The target is a FeoA-like domain protein from the bacterial phylum Planctomycetota, annotated as part of ferrous iron transport; the sequence may be one domain of it. The binder is a 91-residue minibinder. Everything below, shapes and outcomes alike, was computed by a model; nobody has measured binding.

Target sequence: MMDRTLQSSFSTTGKSQMEKTNTKTLDKIQAGTAVRIAAIEAGRGLKNRLAAMGLLADVDIRVVRNDGAGQIIISVKSSKIILGRGMSHKVFVVEI

Starting binder sequence: EPFNYDHNGFVARFVFKDETLYIFVDGQESPLKVDKNGKVYAQLPSGGEVPMKLREYKNILEAFLEDTDDESVKAALEKNLAKAEAALAAQ

Co-folded model of the target and the binder:
């Protein structure tokens, strides 16, 4: 219930919705943590490319590696995705 | 052309299947290969190739190994990792 209502409580345009207590950017999530994508702060073209990789709102992912300085490796279903540090700042998540 | 993990907007997707690591390029899965000199690359269906650093190839294999409980997949990953580690030691 609460996991699924989180998406409905977020506005795709409102920054105040991103500031709710449990929302963080992906770069701040420690390895081993499961999270749900709340929003991606990107233009339409980049959002479409990320969605084609399985990165879109309401998708569950797990952080596999995050050393704080380099790229982040995440798990999405049966695949792994490497994100550069700047991309990880654009992905907003909630720990689950 | 080469993947740059320090690039601000960099993102790449990988899957492990058929005992081989695949990288997604232009919406298609391309198998990553390791040559006799430790060079890692994917041959594109459109021509050309996408190089990958050997250490980064190893890091992705390790990430898959960490997540799998399937013993046959684990064995295949360990085999690929042993090859990558041997190639790194030779450099």
């Amino acid at each position: 219930m609460m996991d699924r209502t989180l998406q409905s409580s977020f506005s795709t345009t409102g920054k105040s919705q991103m500031e709710k207590t449990n929302t963080k950017t992906l770069d701040k999530i420690q390895a081993g943590t499961a999270v749900r994508i709340a929003a991606i702060e990107a233009g339409r073209g980049l959002k479409n490319r990320l969605a084609a990789m399985g990165l879109l709102a309401d998708v569950d992912i797990r952080v596999v590696r995050n050393d704080g300085a380099g790229q982040i490796i995440i798990s999405v279903k049966s695949s792994k995705i490497i994100l550069g540090r700047g991309m990880s700042h654009k992905v907003f998540v909630v720990e689950i | 052309e080469p993947f740059n993990y320090d690039h601000n907007g960099f993102v790449a997707r990988f899957v492990f299947k058929d005992e081989t690591l695949y990288i997604f390029v232009d919406g298609q899965e391309s198998p990553l290969k390791v040559d006799k000199n430790g060079k890692v690359y994917a041959q594109l269906p459109s021509g050309g190739e996408v190089p990958m650093k050997l250490r980064e190839y190893k890091n992705i294999l390790e990430a898959f190994l960490e997540d799998t409980d399937d013993e046959s997949v684990k064995a295949a990953l360990e085999k690929n990792l042993a090859k990558a580690e041997a190639a790194l030691a030779a450099q």

The site on the target combined three features. Ile73, Ile82, Met53 and Met87 offered greasy surface. Arg49, Arg62, Arg65 and Lys80 brought positive charge. The strand through Lys80 and Ile82, with Gly84 just beyond it, offered backbone for pairing. The starting binder met this site with a loop (Tyr5 to Phe10), a first strand (Val11 to Val15) and a helix (Glu56 to Asp67). Its Phe10, Ala12 and Phe14 made backbone hydrogen bonds to target Gly84, Ile82 and Lys80, while its Glu62 and Asp67 formed salt bridges with the basic residues.

The first round tried F10Y + V11F + E56I + D67W. It is predicted to weaken binding greatly, so the start remained the best design so far. Phe11 reached more of the target than Val11 had, adding Leu46, Arg49 and Leu83. But Tyr10 lost its packing on Ile82, and Trp67 gave up Asp67's salt bridges with Arg62 and Lys80. Losing a negative charge beside two positive ones probably hurt, though four changes came together.

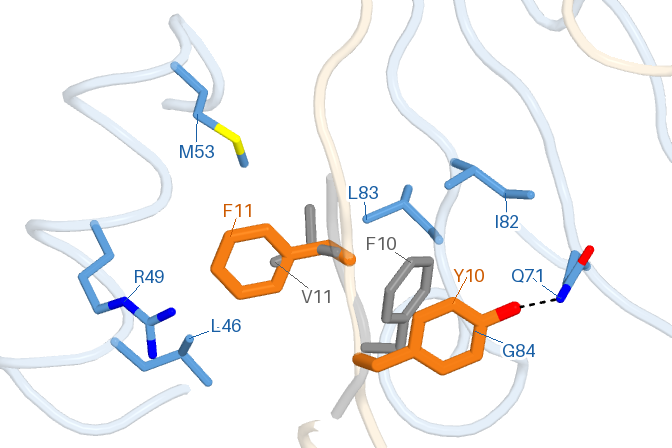
Close-up of V11F and F10Y, with the old side chains gray, the new ones orange and the target's residues blue, including Met53, Ile82 and Gly84. In every panel, a dashed line is a polar contact in that particular model; the text follows the consensus of the predictions, so the two can differ.

The next round combined V11I + A12V on the strand with E66Q + D67W on the helix. It underperformed the best design so far by a wide margin in silico, and was dropped. The model could not place this binder with confidence, so there are no new contacts to read. Val11 had packed on Leu50 and Met53, and Asp67 had held its salt bridges; which change did the damage is unknown.

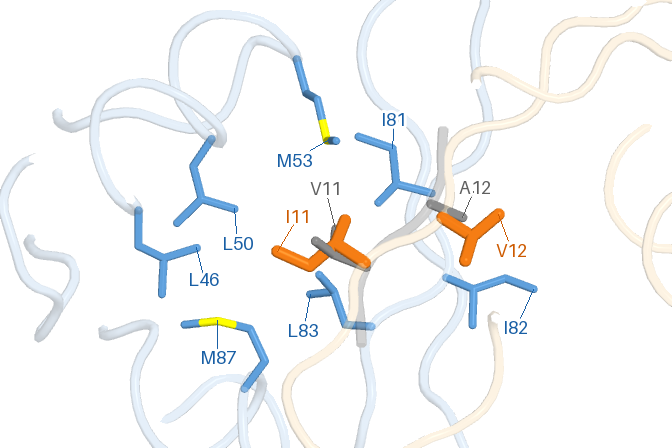
Close-up of V11I and A12V near target Leu50, Met53, Ile82 and Met87.

A third round made F10E + F14Y + F64M + E66K. Affinity is expected to fall sharply, and the best design so far stood. Again no reliable placement emerged. Phe10 and Phe14 had both packed on Ile82, and Phe64 on Ser79 and Lys80. A charged Glu10 is a poor match for greasy Ile82, which may be part of the reason.

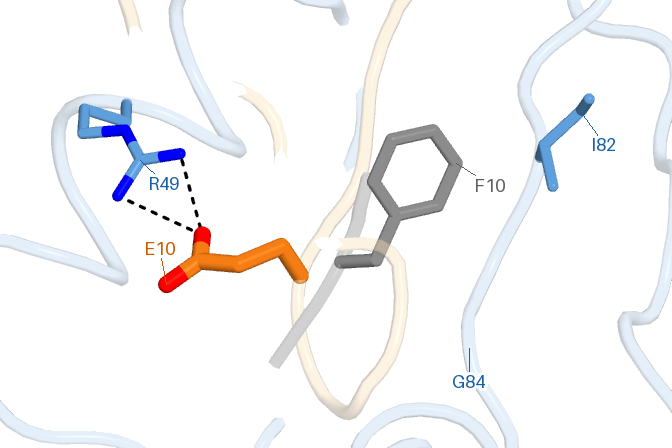
Close-up of F10E near target Arg49, Ile82 and Gly84.

Then came Y5V + N8F in the loop, with E62Q + D67W on the helix. Binding is predicted to be much weaker, so nothing was kept. Gln62 lost Glu62's salt bridge with Arg65, and Trp67 lost those with Arg62 and Lys80, although it packed on both and on Val64. Val5 no longer held Ile82, and the loop's backbone bond moved from Met87 to Arg49. The likeliest cost was the missing negative charge, but the loop changes cannot be ruled out.

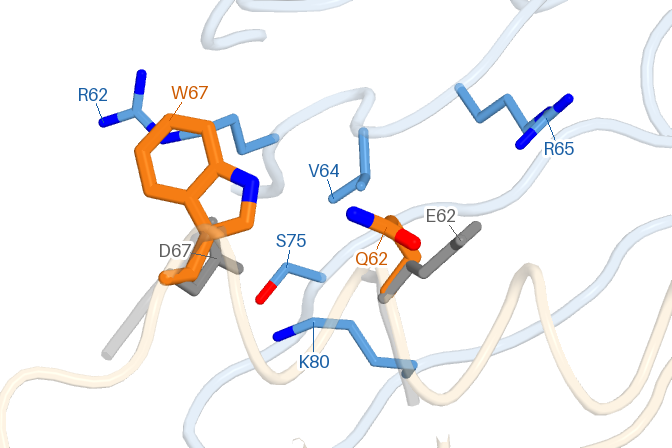
Close-up of D67W and E62Q near target Arg62, Arg65 and Lys80.

The following round was F10L + F14Y + F64I. It fell far behind the best design so far in silico and was discarded. With no trustworthy pose, the contacts cannot explain why. All three positions had carried aromatic rings against the target, at Ile82, Ser79 and Lys80, and each change altered one of them.

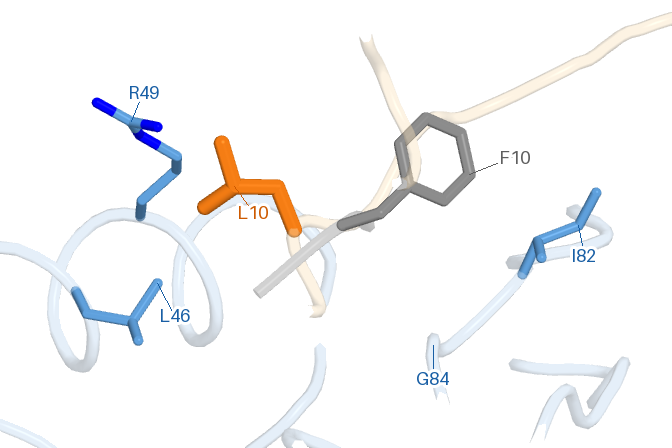
Close-up of F10L near target Leu46, Arg49, Ile82 and Gly84.

A single change followed on the first strand, V11A. It is predicted to strengthen binding, and it became the best design so far. Ala11 kept its packing on Met53 but gave up Leu50, while Ala63 on the helix gained packing on Ile73. A smaller side chain may have let the binder settle more closely.

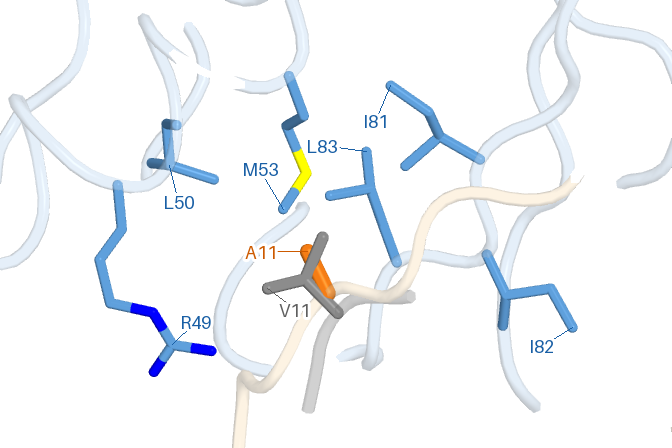
Close-up of V11A near target Leu50, Met53 and Ile82.

On that background, A12G + N59D + I60L were tried together. The result is expected to bind far less tightly, and the best design so far was unchanged. Gly12 kept its backbone bond to Ile82, and Asp59 gained a salt bridge with Arg65. Leu60, however, lost Ile60's packing on Ile73, and Tyr5 came off Ile82. Lost greasy contact may have outweighed the new charge pair, but the changes were not separated.

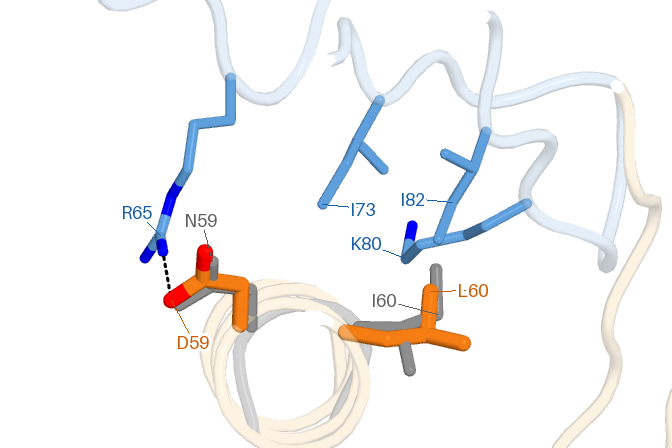
Close-up of I60L and N59D near target Arg65, Ile73, Lys80 and Ile82.

Next came F10K + A12Y + F14W + E56S. In silico it underperformed badly, and it was not carried forward. Lys10 lost the backbone bond to Gly84 and only grazed its neighbors. Ser56 lost Glu56's contact with Gln71. Tyr12 and Trp14 kept their backbone bonds, and Trp14 even added packing on Lys80. A charged Lys10 beside greasy Ile82 is a plausible culprit, not a proven one.

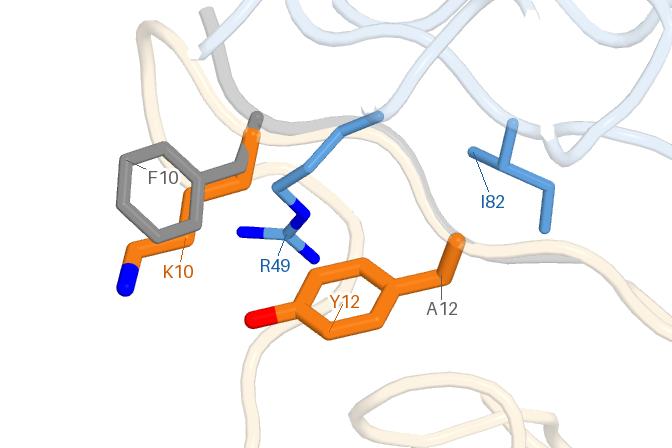
Close-up of F10K and A12Y near target Arg49 and Ile82.

The round after that made Y5A + A12G + V15T + I60A. It is predicted to enhance affinity, and became the best design so far. The binder shifted on the target. Ala5 and Ala60 lost most of their own packing, while Gly12 kept its bond to Ile82 and Thr15 its place on Ser79. Asn8 and Ala11 gained packing on Met87, and Phe10 regained Ile82. Trimming bulk may have allowed the shift, but no single change can claim the credit.

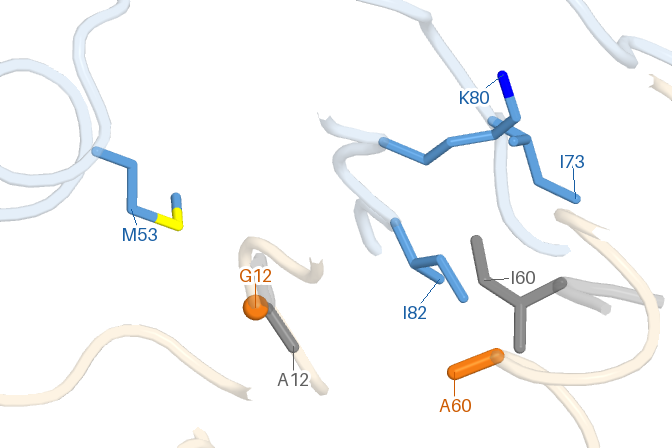
Close-up of A12G and I60A near target Met53, Ile73, Lys80 and Ile82.

N8P, in the loop, was tested alone. It is predicted to weaken binding, so the best design so far held. Asn8 had packed on Met87; Pro8 made only glancing contact with Gly84, Arg85 and Gly86. Elsewhere, Arg13 lost its hydrogen bond to the backbone of Met53, and Glu66 its salt bridge with Arg65. Proline's rigid ring probably suited this loop poorly.

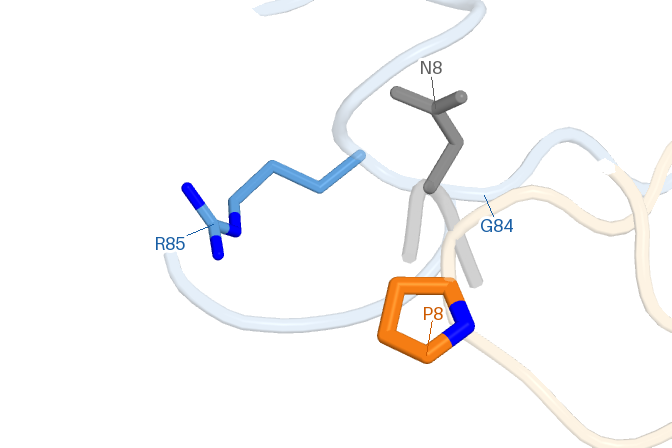
Close-up of N8P, with the old binder laid onto the new pose, near target Gly84 and Arg85.

F10H was also made alone. Its computed binding was far weaker, and it was rejected. His10 kept the backbone bond to Gly84 but lost the packing on Ile82, and Asn8 came away from Met87. New contacts from Ala5 and Glu62 did not make up for it. Histidine is more polar than phenylalanine, which probably suits Ile82 less.

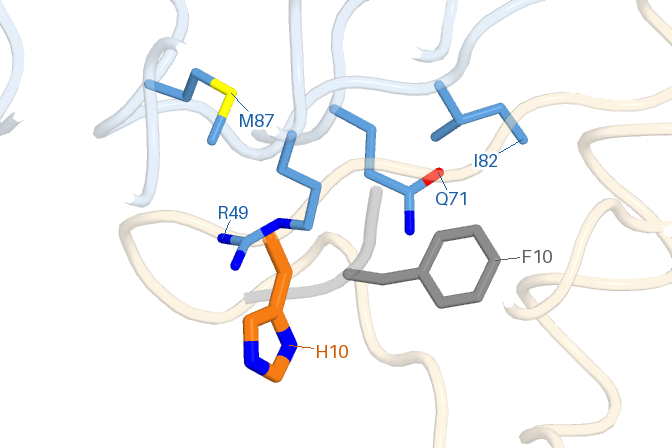
Close-up of F10H near target Arg49, Gln71, Ile82 and Met87.

Then N8V + A11M + F14Y were combined. The predicted loss of affinity was large, and the best design so far stayed. Met11 touched more of the target than Ala11, adding Arg49, Leu50 and Leu83. Yet Val8 barely reached Met87, and Phe10 lost Ile82. The longer Met11 may have pushed its neighbors out of place, though Tyr14 and Val8 came with it.

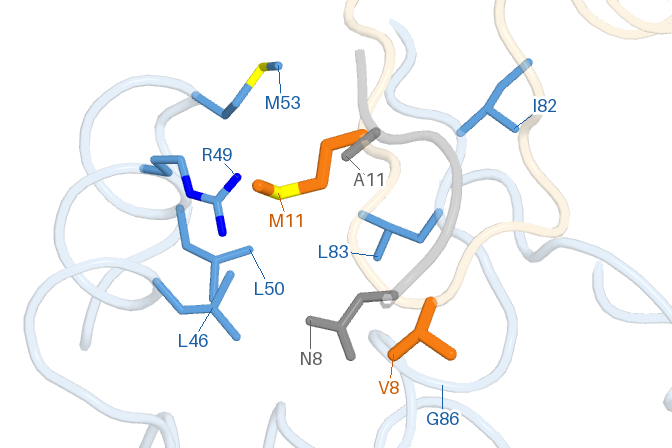
Close-up of A11M and N8V near target Leu50, Met53, Leu83 and Gly86.

F10Y + E56I + E66R + D67M formed the next round. It is expected to bind much more weakly, and was left behind. The model gave no dependable placement. Before the change, Glu66 had paired with Arg65, and Asp67 with Arg62 and Lys80. Removing two negative charges and adding a positive one beside a basic patch is a likely problem.

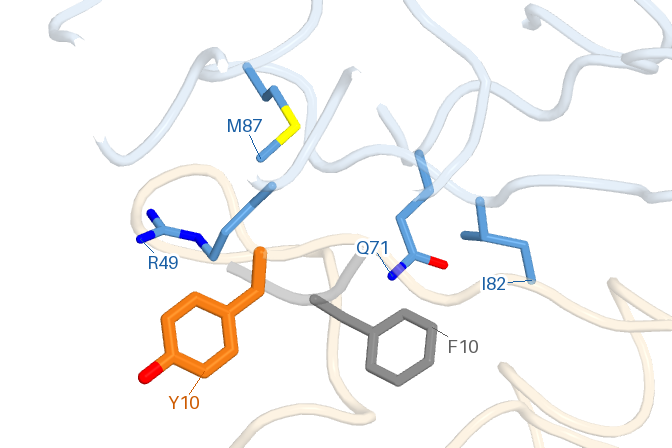
Close-up of F10Y near target Arg49, Gln71, Ile82 and Met87.

H7S was tried by itself in the loop. Predicted binding was about the same, so the best design so far was not replaced. Neither His7 nor Ser7 held the target steadily, which fits the flat result, although neighboring Asn8 picked up packing on Leu46.

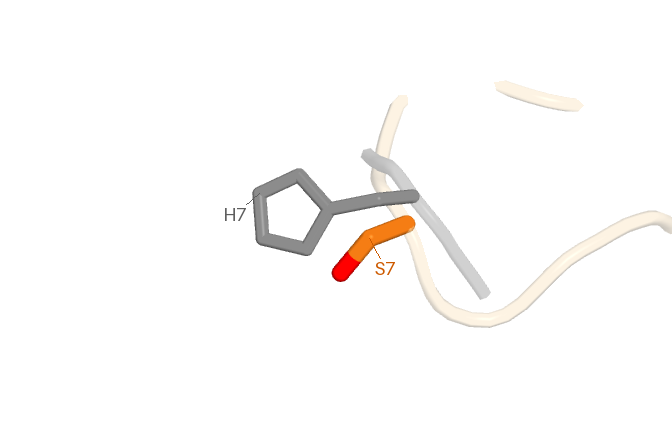
Close-up of H7S, where no target residue is close enough to be drawn.

H7S returned with V34L + N59D. This trio outperformed the best design so far in silico and took its place. Positions 7 and 34 made no steady contact. Asp59 exchanged Asn59's hydrogen bond to Gln71 for a salt bridge with Arg65; Glu62 also paired with Arg65, and Asp6 with Arg49. Added negative charge near Arg65 probably helped, but N59D was never tested alone.

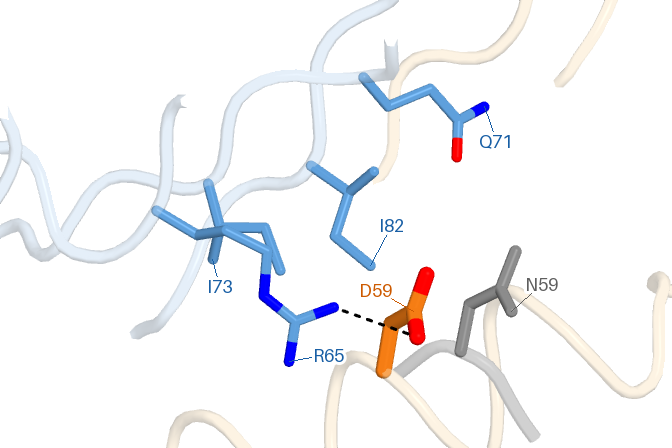
Close-up of N59D near target Arg65, Gln71, Ile73 and Ile82.

A11S was a lone change on the first strand. It is predicted to weaken binding severely, and was not kept. Ser11 still packed on Met53 and Met87, and added Leu83. But Phe3 and Gly9 lost their backbone bonds to Arg49, and Arg13 its bond to the backbone of Met53. Serine is close to alanine in size, so its polar hydroxyl among greasy residues is the likelier fault.

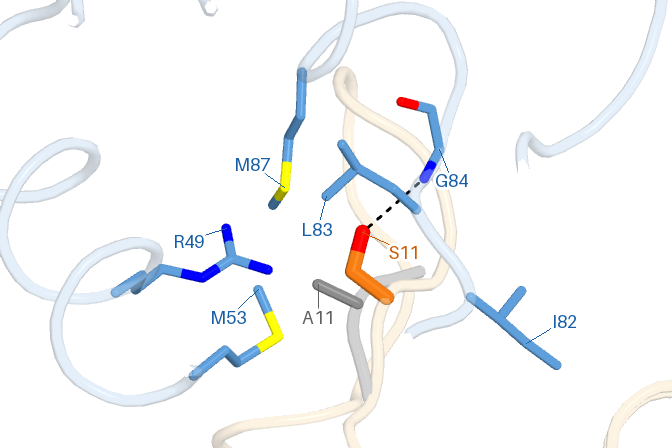
Close-up of A11S near target Arg49, Met53, Leu83 and Met87.

F14Y was now isolated. Its predicted affinity dropped steeply, and the best design so far remained. Tyr14 kept both the backbone bond to Lys80 and the packing on Ile82. The losses lay in the loop, where Phe3 and Asp6 let go of Arg49 and Asn8 left Met87. The contacts do not show how one added hydroxyl led to this.

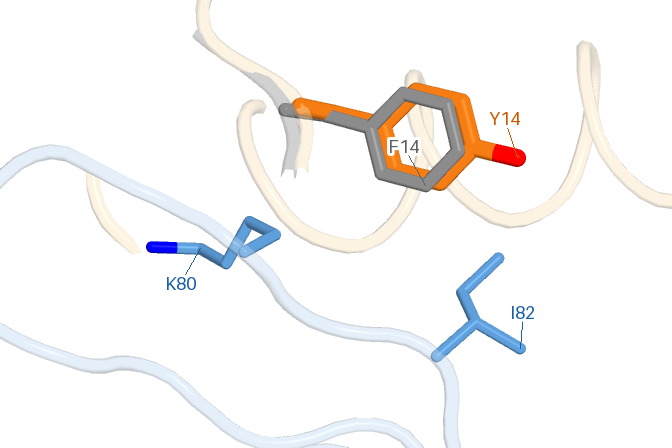
Close-up of F14Y near target Lys80 and Ile82.

E62V, on the helix, was likewise made alone. It is expected to reduce affinity, and was turned down. Val62 barely met Arg65, where Glu62 had formed a salt bridge. Asp59 lost its own salt bridge with Arg65, and Glu56 its contact with Gln71. An uncharged side chain cannot replace that charge pairing, the probable reason for the loss.

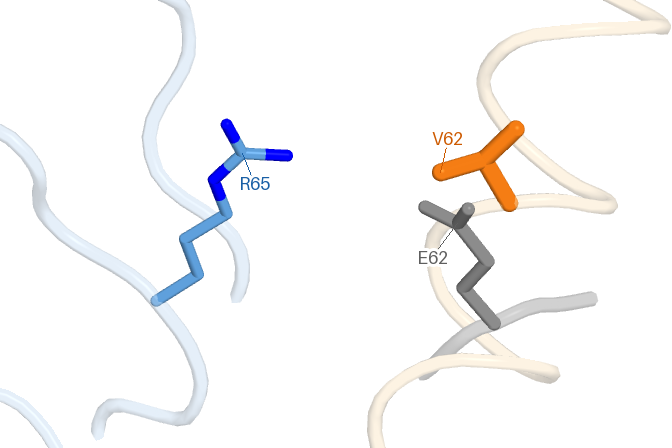
Close-up of E62V near target Arg65.

The overall best was therefore the design carrying V11A, then Y5A + A12G + V15T + I60A, then H7S + V34L + N59D. It is predicted to bind far better than the start.

Best binder sequence: EPFNADSNGFAGRFTFKDETLYIFVDGQESPLKLDKNGKVYAQLPSGGEVPMKLREYKDALEAFLEDTDDESVKAALEKNLAKAEAALAAQ

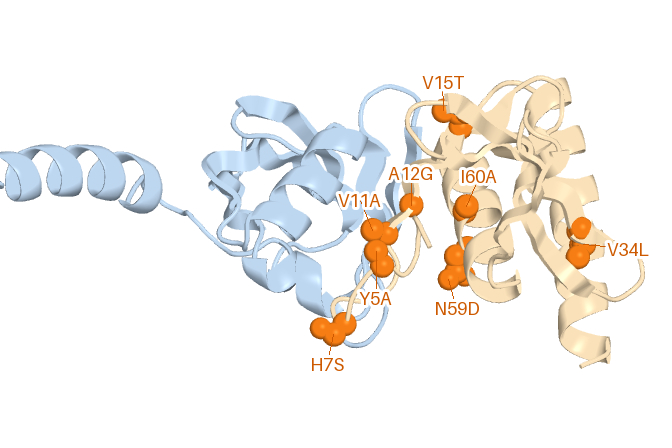
The whole final complex, with the target pale blue, the binder pale orange and the side chains that differ from the start shown as orange spheres.

What does this target want from a binder? The predictions favor a small, nonpolar residue at position 11, facing Met53 and Met87: alanine beat valine, and serine alone was costly. Larger residues there lost too, but always in company. Phenylalanine is favored at 10, against Ile82. Histidine alone failed, and Tyr, Glu, Leu and Lys failed in combinations. Phenylalanine is also favored at 14, where even tyrosine alone was costly.

At position 8, keep asparagine near Met87 and avoid proline; Val and Phe lost only alongside other changes. On the helix, keep negative charge facing Arg62, Arg65 and Lys80. Glu62 has direct support. Asp67 has indirect support, since Trp and Met there were never tried alone. Asp59 is promising but unsettled, having appeared in one losing and one winning group. Gly12 has the same mixed record, and the value of trimming positions 5 and 60 was never isolated. Position 7 seems free to vary.